# Editing a minibinder against a Tox-MPTase4 domain-containing protein

The target is a Tox-MPTase4 domain-containing protein from Chryseobacterium sp. FH2.

Target sequence: MFLRDDATELTIQHEMWHIDDFKKLGFTEYHNTPNWQLEELVWERVWKQKHRWTQEEILESYKYYLTECRKQGGIPKLVEELEKTIK

Starting binder sequence: MSLEMAKRMLLVQIESAIDVYVEDGGKKPKKAKSIAREIYERVAQFSRKHKDSEFKKETKKLIRKELKDDKKMGNALLDLVDKVFEEYRKANQ

Predicted starting complex, target first:
């Protein structure tokens, strides 16, 4: 995800979390990590901090993560609270 | 989390799987998105959507109804729904 003219606060935070992960993992490990796993790390932070975001922002972030994960052959992690709410 | 939000998140999972599948070989992303929205609306009419098996069943029923004249896309979407719900089941076991 790149910063664009219409960037929102969540979009900017999303890229900052990628930068944090790059700093933590370092160049080699970051480049060896599948992109869908890097997006998963960001999605987990969005969900952990869901009180900061609107429902629409959360849903857009979730769809982005799921789409990248599925495109790349990954297995998306589902939200445990979702299962409990529906059951 | 509210039941409404939970249903919206499940709908997003279905839309995502449909979008990716259509991009890989499908030609009508608008139709797939329209079907997903109709499925959401019809399922939201049921006050007792407490189990994913009931949601999955209604989703498949609507796909069969709406795409009865397009067996290739209908079967592909039915397979995608099964895959998405199986991924959901595995992730929650």
């Amino acid at each position: 995800m790149f910063l664009r003219d219409d960037a929102t606060e969540l979009t900017i935070q999303h890229e900052m979390w990628h930068i944090d992960d790059f700093k933590k993992l370092g160049f080699t490990e970051y480049h060896n990590t599948p992109n869908w796993q890097l997006e998963e790390l960001v999605w987990e932070r969005v969900w952990k901090q869901k009180h900061r975001w609107t429902q629409e922002e959360i849903l857009e972030s979730y769809k982005y993560y799921l789409t990248e994960c599925r495109k790349q052959g990954g297995i998306p992690k589902l939200v445990e609270e979702l299962e409990k709410t529906i059951k | 989390m509210s039941l409404e939000m939970a249903k919206r998140m499940l709908l997003v999972q279905i839309e995502s799987a449909i979008d990716v599948y259509v991009e890989d070989g499908g030609k009508k992303p608008k139709k797939a998105k329209s079907i997903a929205r109709e499925i959401y609306e019809r399922v939201a009419q049921f006050s007792r959507k407490h189990k994913d098996s009931e949601f999955k069943k209604e989703t498949k029923k609507l796909i069969r109804k709406e795409l009865k004249d397009d067996k290739k896309m209908g079967n592909a979407l039915l397979d995608l729904v099964d895959k998405v719900f199986e991924e959901y089941r595995k992730a929650n076991q």

None of these binders has been made or tested, and every structure and binding effect is a computed prediction.

## Met9Arg

Problem: Binder Met9, in helix 1, nestles among target Trp43, Trp47, Leu59, Tyr62 and Leu82. What does Met9Arg do to affinity?

Solution: It sharply lowers predicted affinity, so the starting binder remains the working design. No reliable complex emerges, probably because this hydrophobic pocket cannot accommodate a buried charge.

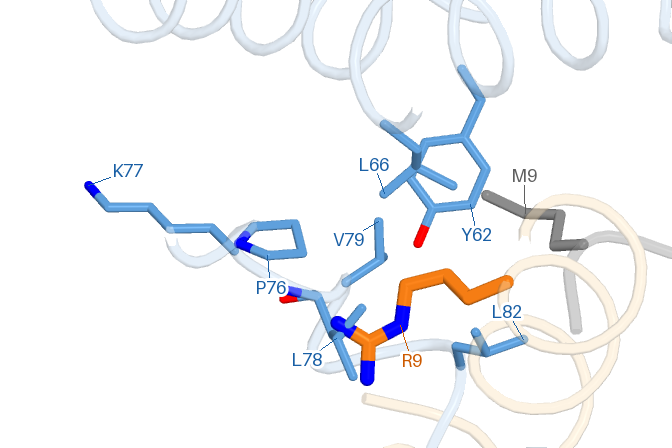
Met9Arg is overlaid on the earlier pose near target Tyr62, Leu66 and Leu82, with the old side chain gray, the new one orange and target residues blue. Here and below, any dashes link polar atoms that lie close in one sampled model; only those that persist from model to model count as bonds in the text.

## Met5Glu

Problem: Binder Met5, in helix 1, rests against target Gln55, Ile58 and Leu59. After Met5Glu, does binding go down?

Solution: Yes, predicted binding falls steeply, and the binder's placement becomes uncertain. A carboxylate likely gains too little beside isoleucine and leucine to repay the cost of shedding water.

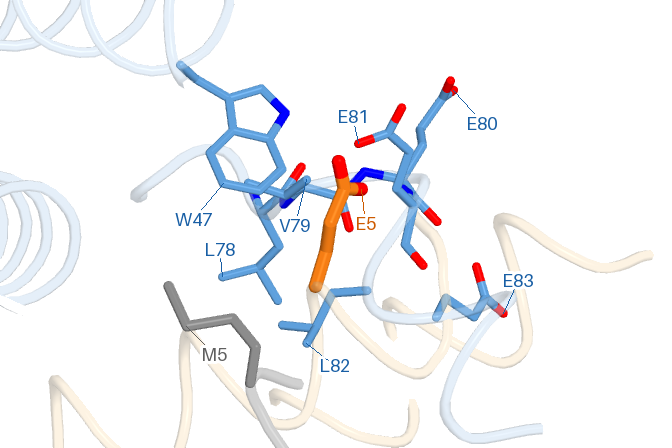
Met5Glu is overlaid on the earlier pose, with target Trp47, Glu81 and Leu82.

## Gln13Ile

Problem: Binder Gln13, in helix 1, hydrogen-bonds to target Tyr62, touches Leu66 and Leu78, and has a backbone hydrogen bond to Arg70. With Gln13Ile, would the binder hold on more firmly?

Solution: No, far less firmly in the prediction, which finds no dependable pose. Isoleucine cannot replace the amide's bond to target Tyr62, a plausible cause.

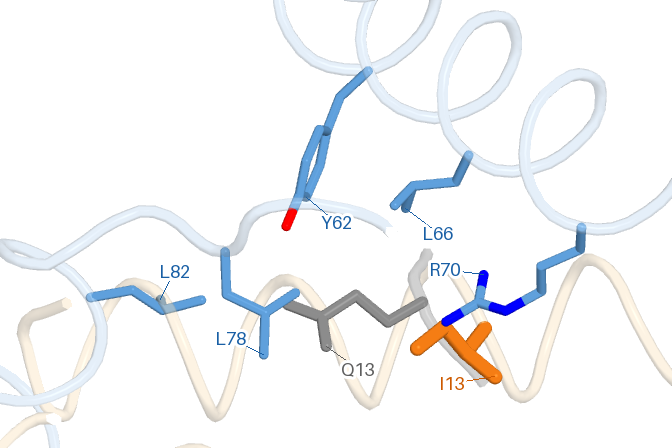
Gln13Ile is overlaid on the earlier pose beside target Tyr62, Leu66 and Arg70.

## Val12Met

Problem: Binder Val12, in helix 1, fits against target Leu59, Tyr62 and Lys63. Might the Val12Met variant bind more poorly?

Solution: Yes, poorer binding is expected. The new contacts are uncertain, but since both residues are hydrophobic, methionine's extra length may be the trouble.

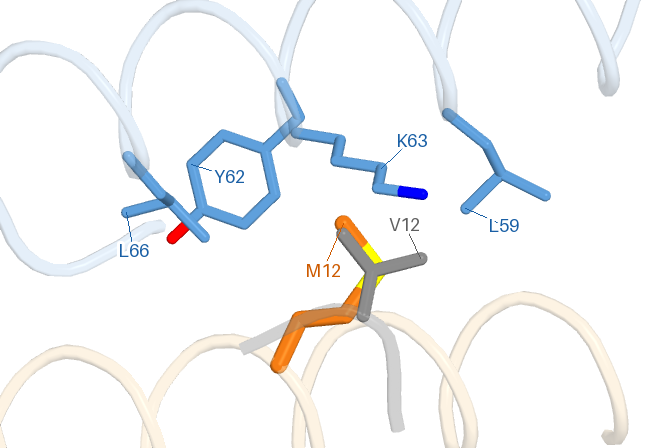
Val12Met appears with target Leu59, Tyr62, Lys63 and Leu66.

## Ser16Gln + Glu23Pro + Lys49Leu

Problem: In binder helix 1, Ser16 hydrogen-bonds to target Thr67 and Arg70, while Glu23 grazes target Lys71. Binder Lys49, in helix 2, has no lasting contact. What do these edits do to affinity?

Solution: They greatly reduce predicted affinity, leaving no trustworthy pose. Glutamine may crowd the serine's site and proline may disrupt the helix, but their effects cannot be separated.

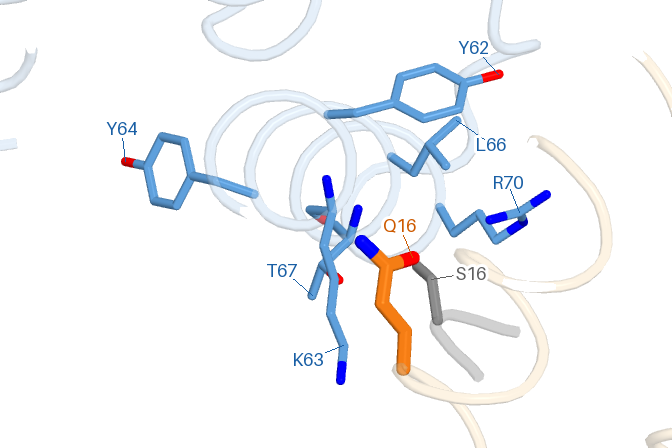
Ser16Gln is overlaid on the earlier pose near target Leu66, Thr67 and Arg70.

## Val20Asp

Problem: Binder Val20, in helix 1, lies against target Thr67, Arg70 and Lys71. Does binding drop after Val20Asp?

Solution: Yes, predicted binding drops a long way, with no well-defined complex. Although the target is positively charged here, arginine and lysine also have nonpolar stems, which probably suit valine better.

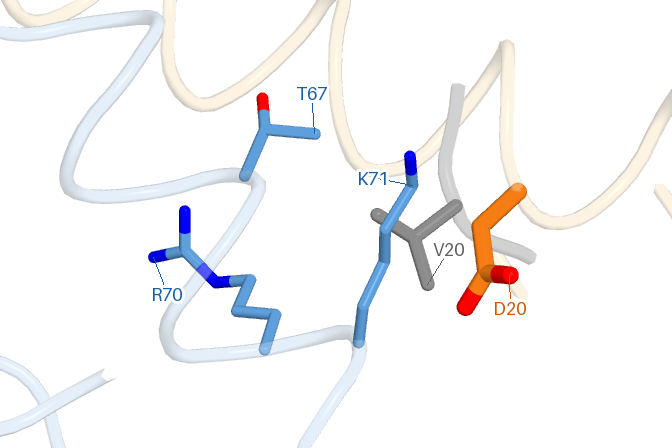
Val20Asp is overlaid on the earlier pose beside target Thr67, Arg70 and Lys71.

## Ser16Glu

Problem: Binder Ser16 hydrogen-bonds to target Arg70 and to the side chain and backbone of target Thr67. Would Ser16Glu give a firmer hold?

Solution: No, the computed hold is much weaker and the pose unreliable. Glutamate could in principle pair with arginine, but it is likely too long here and cannot donate a hydrogen bond as serine does.

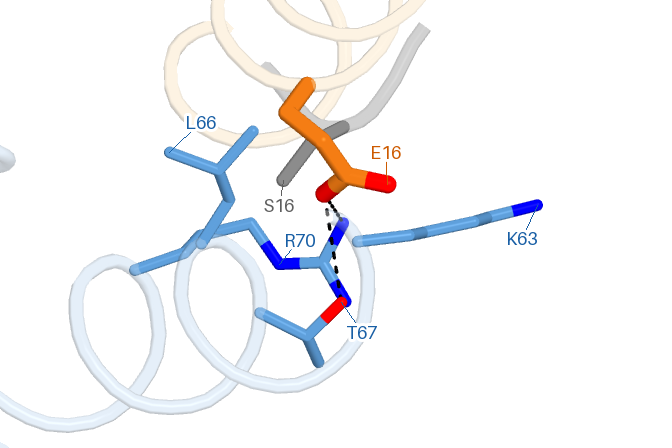
Ser16Glu appears with target Lys63, Leu66, Thr67 and Arg70.

## Met5Gln + Gln13Lys + Glu23Phe

Problem: Binder Met5 contacts target Ile58 and Leu59, binder Gln13 bonds to target Tyr62, and binder Glu23 brushes target Lys71. Might this variant bind less well?

Solution: Yes, much poorer binding is expected, and no clear arrangement emerges. Lost hydrophobic packing and a lysine near target Arg70 could both contribute.

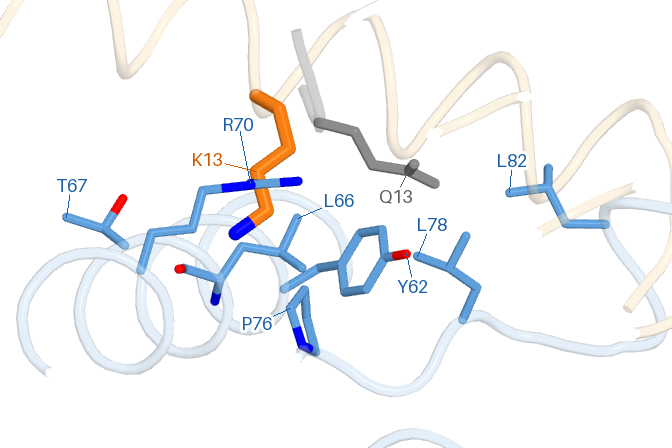
Gln13Lys is overlaid on the earlier pose near target Tyr62, Leu66 and Arg70.

## Arg8Gln + Gln13Asp + Ser16Asp

Problem: Binder Arg8, in helix 1, forms a salt bridge with target Glu56 and a hydrogen bond to Gln55. Binder Gln13 and Ser16 bond to target Tyr62 and Thr67, respectively. How do these edits affect affinity?

Solution: Predicted affinity plunges, and the binder cannot be placed with confidence. The edits probably dismantle polar pairings all along the helix.

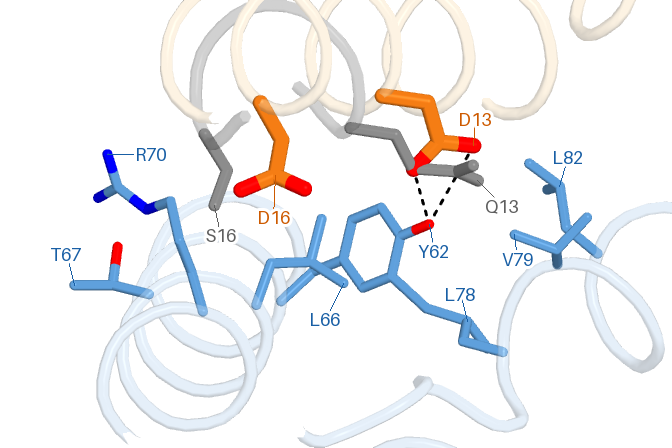
Gln13Asp + Ser16Asp appear with target Tyr62, Thr67 and Arg70.

## Met5Arg + Met9Asp + His50Tyr

Problem: Binder Met5 and Met9 cover the patch around target Trp47, Ile58 and Leu59. Binder His50, in helix 2, makes no consistent contact. Does binding decline with these edits?

Solution: Yes, severely in the prediction, with no credible pose. Charges on a hydrophobic patch are a likely cause, in keeping with the single edits at both methionines.

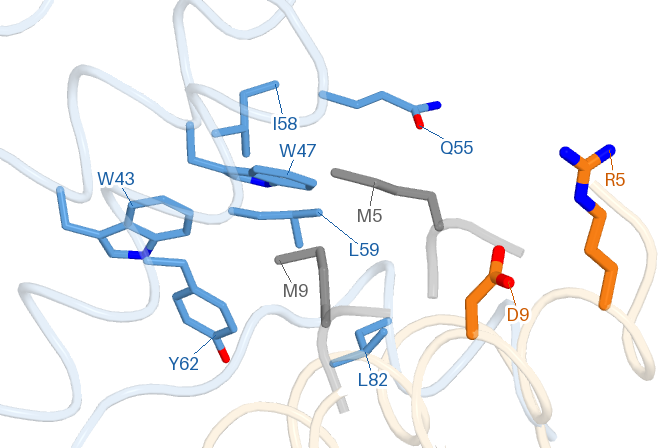
Met5Arg + Met9Asp are overlaid on the earlier pose near target Trp43, Trp47, Ile58 and Leu59.

## Arg42Met + Val81Leu + Tyr88Phe

Problem: Binder Arg42 (helix 2) and Val81 (helix 4) have no stable target contact, while binder Tyr88 (helix 4) leans on target Leu82 and Glu83. Would these edits tighten the hold?

Solution: Yes, the predicted hold is far firmer, and this becomes the working design. None of the new residues steadily touches the target, but the pose shifts. Binder Glu38 gains a salt bridge with target Arg70, and binder Lys49 bonds to the backbone of target Lys87. Binder Gln13 loses its contacts with target Arg70 and Leu78. Repacking may help bring helix 2 to the target, though no single edit can be credited.

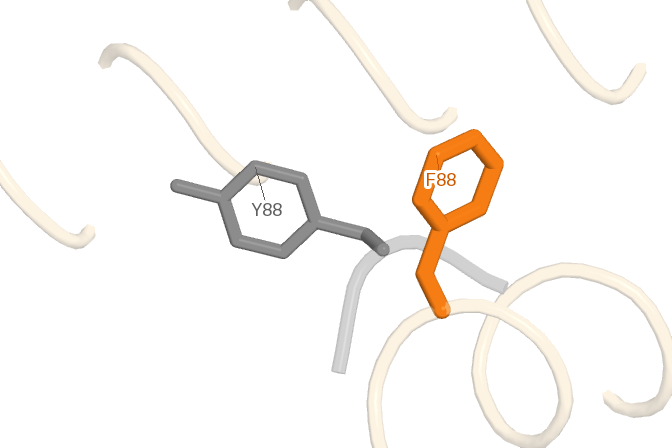
Tyr88Phe is shown with the old binder overlaid on the new pose and no target residue close enough to draw.

## Met1Val + Leu10Tyr + Ala17Lys

Problem: Binder Met1, in the opening loop, touches target Trp47, Glu81 and Leu82. In binder helix 1, Leu10 meets target Leu82 and Ile86, and Ala17 skims target Arg70. Might this variant bind more weakly?

Solution: Yes, weaker binding is expected. Binder Val1 keeps target Trp47 and adds a backbone bond to Thr85, but loses Glu81 and Leu82. Binder Tyr10 retains the leucine's partners, while Lys17 puts positive charge beside target Arg70. Repulsion may contribute, as may the loss of bonds from binder Lys49 and His50 to the target backbone.

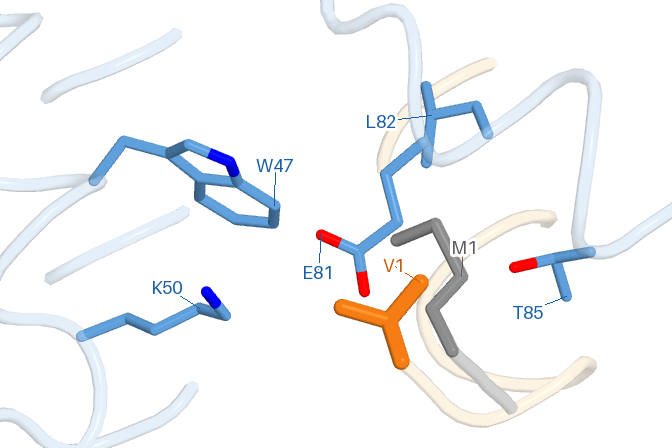
Met1Val appears with target Trp47, Glu81, Leu82 and Thr85.

## Leu3Thr + Met5Asn + Ala17Gly

Problem: In binder helix 1, Leu3 and Ala17 lightly touch target Thr85 and Arg70, respectively, and Met5 sits against target Gln55, Ile58 and Leu59. What happens to affinity with these edits?

Solution: Computed affinity is much lower, and the pose is unresolved. Asparagine probably cannot reproduce methionine's packing, and glycine may loosen the helix.

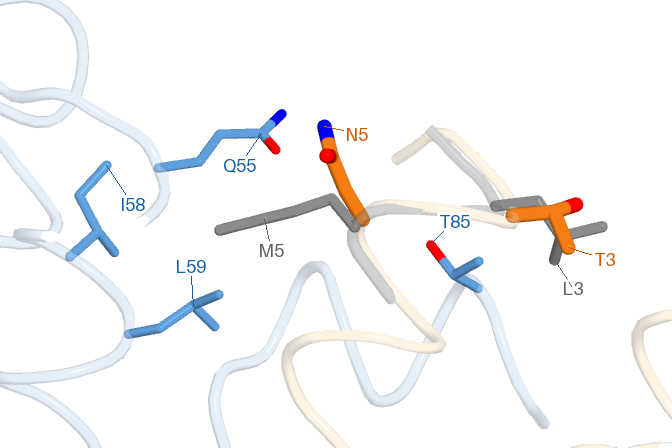
Leu3Thr + Met5Asn are overlaid on the earlier pose with target Gln55, Ile58, Leu59 and Thr85.

## Tyr40Phe

Problem: Binder Tyr40, in helix 2, has no persistent target contact. After Tyr40Phe, does binding go down?

Solution: No, predicted binding goes up, and the edit joins the working design. Binder Phe40 also stays off the interface. Elsewhere, binder Gln13 regains its backbone bond to target Arg70, and binder Ser16 and Met42 reach target Leu66 and Leu78, respectively, although binder Glu38 loses its salt bridge. Removing the hydroxyl may act indirectly, by changing how the helices settle.

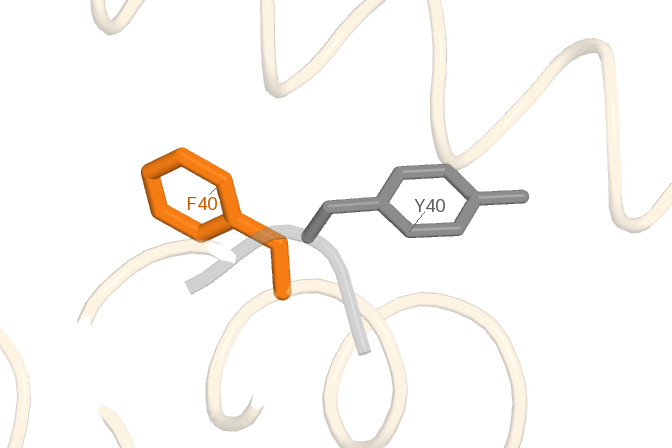
Tyr40Phe is shown with no target residue near enough to draw.

## Met1Gln + Glu23Met + Ile35Leu

Problem: Binder Met1 rests on target Trp47, Glu81 and Leu82. Binder Glu23 and Ile35 (helix 2) just reach target Lys71 and Arg70, respectively. Would this variant hold on more firmly?

Solution: No, it is predicted to hold far less firmly. Binder Met23 settles against target Lys71, but binder Gln1 and Leu35 lack steady contacts. Binder Arg8 loses its salt bridge and Leu10 its packing. Loosening near the binder's N-terminus likely outweighs the gains.

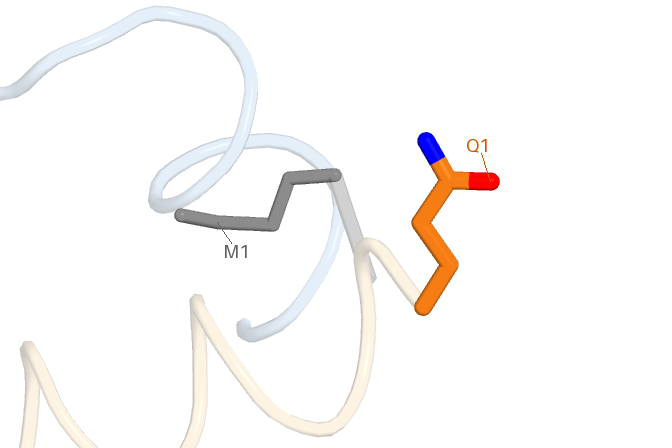
Met1Gln is shown with the old binder overlaid on the new pose and no target residue within drawing range.

## Met1Gly + Arg8Lys + Gln45His

Problem: Binder Met1 contacts the target Trp47 patch, binder Arg8 bonds to target Gln55 and Glu56, and binder Gln45 (helix 2) touches target Ile86 and Lys87. Might these edits impair binding?

Solution: Yes, far poorer binding is expected. Binder Gly1 and His45 disengage, and Lys8 touches target Gln55 and Leu59 without the arginine's polar bonds. Binder Val20 also loses packing. Keeping the charge does not preserve the salt bridge here, though any of these losses could matter.

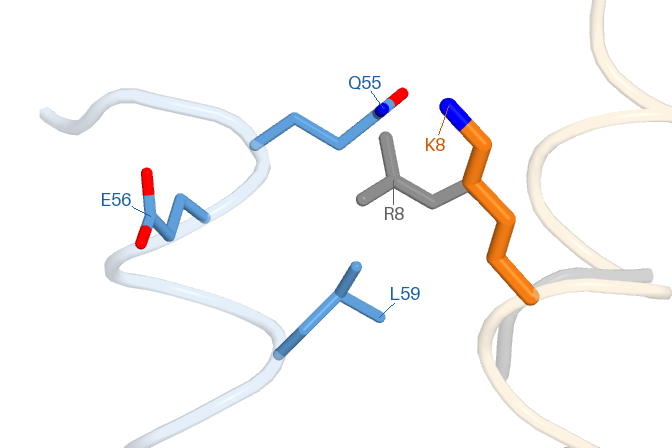
Arg8Lys appears with target Gln55, Glu56 and Leu59.

## Val12Tyr

Problem: Binder Val12 still sits among target Leu59, Tyr62 and Lys63. What does Val12Tyr do to affinity?

Solution: It lowers predicted affinity. The ring keeps target Leu59 and Lys63 but misses Tyr62, and binder Arg8, Met9 and Leu10 each give up some contact. As with methionine, extra bulk probably keeps the helix from seating closely.

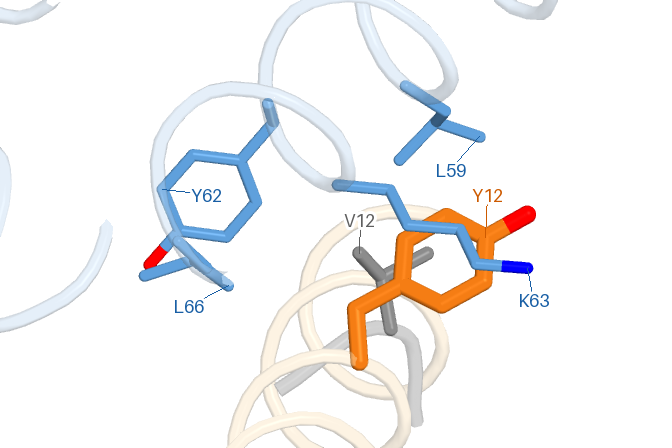
Val12Tyr appears with target Leu59, Tyr62, Lys63 and Leu66.

## Glu23Tyr

Problem: Binder Glu23 makes only glancing contact with target Lys71. Does binding fall after Glu23Tyr?

Solution: No, predicted binding stays about level, and the edit is not kept. Binder Tyr23 lies against target Lys71, and binder Lys31 bonds to the backbone of target Arg70. Added contacts at this edge seem to be worth little.

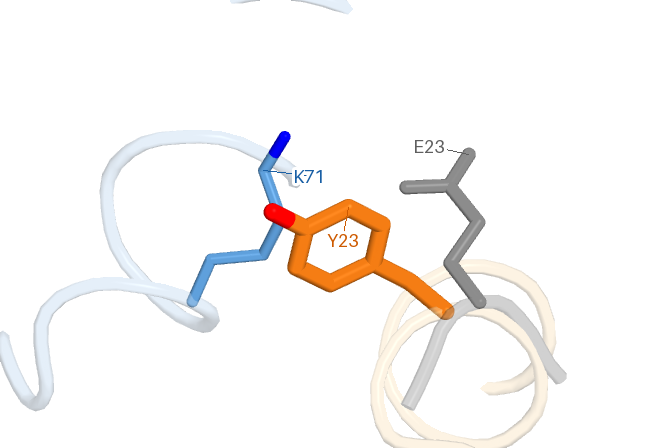
Glu23Tyr appears beside target Lys71.

## Ala6Ile + Ser16Leu + Glu23Asp

Problem: In binder helix 1, Ala6 touches target Thr85, Ser16 bonds to target Thr67 and Arg70, and Glu23 grazes target Lys71. Would these edits strengthen the hold?

Solution: No, the modelled hold is much weaker. Binder Ile6 adds contact with target Leu82, and binder Asp23 has no steady partner. Binder Leu16 meets target Leu66 and Arg70 without the serine's hydrogen bonds, while binder Asp19 loses its salt bridge to target Lys63. The added packing probably cannot repay these polar losses.

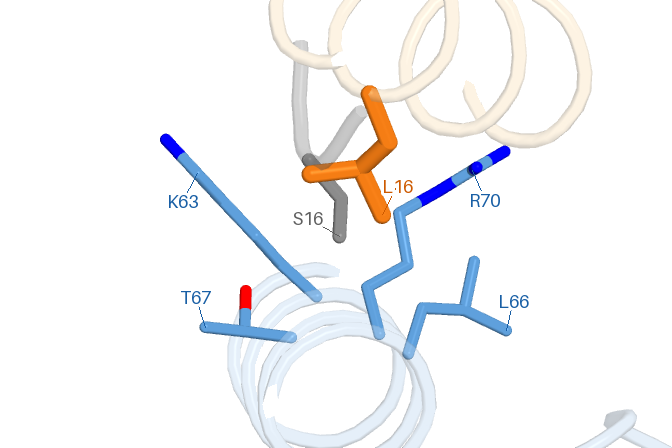
Ser16Leu appears with target Lys63, Leu66, Thr67 and Arg70.

## What this target wants from a binder

The best design overall carries Tyr40Phe + Arg42Met + Val81Leu + Tyr88Phe. It is predicted to bind far better than the start, with a confidently modelled interface.

Final binder sequence: MSLEMAKRMLLVQIESAIDVYVEDGGKKPKKAKSIAREIFEMVAQFSRKHKDSEFKKETKKLIRKELKDDKKMGNALLDLLDKVFEEFRKANQ

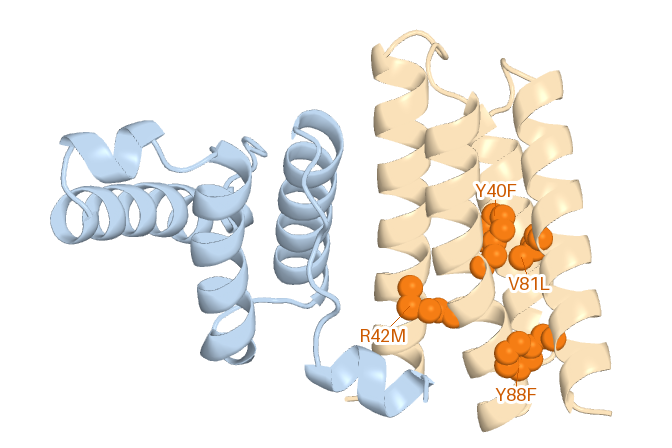
The final complex shows the target in pale blue and the binder in pale orange, with side chains that differ from the start as orange spheres.

The predictions favor keeping the binder's helix 1 face intact. Binder Met5 and Met9, joined by Met1, supply flexible hydrophobic side chains for the patch around target Trp47, Ile58, Leu59 and Tyr62. Compact valines suit binder positions 12 and 20.

The favored polar contacts appear to depend on exact fit: binder Arg8 with target Gln55 and Glu56, binder Gln13 with target Tyr62, and the small binder Ser16 with target Thr67 and Arg70. Binder Glu15 and Asp19 pair with target Lys63, though no variant probes them. From binder helix 2, Met42, Gln45, Phe46, Lys49 and His50 add packing and hydrogen bonds along the target's C-terminal stretch.

The predicted gains come from hydrophobic edits outside helix 1 that seem to act largely indirectly. The predictions disfavor charged or polar replacements for the interface methionines, aspartate at binder position 20, extra bulk at positions 12 and 16, and trading well-placed hydrogen bonds for hydrophobic contact.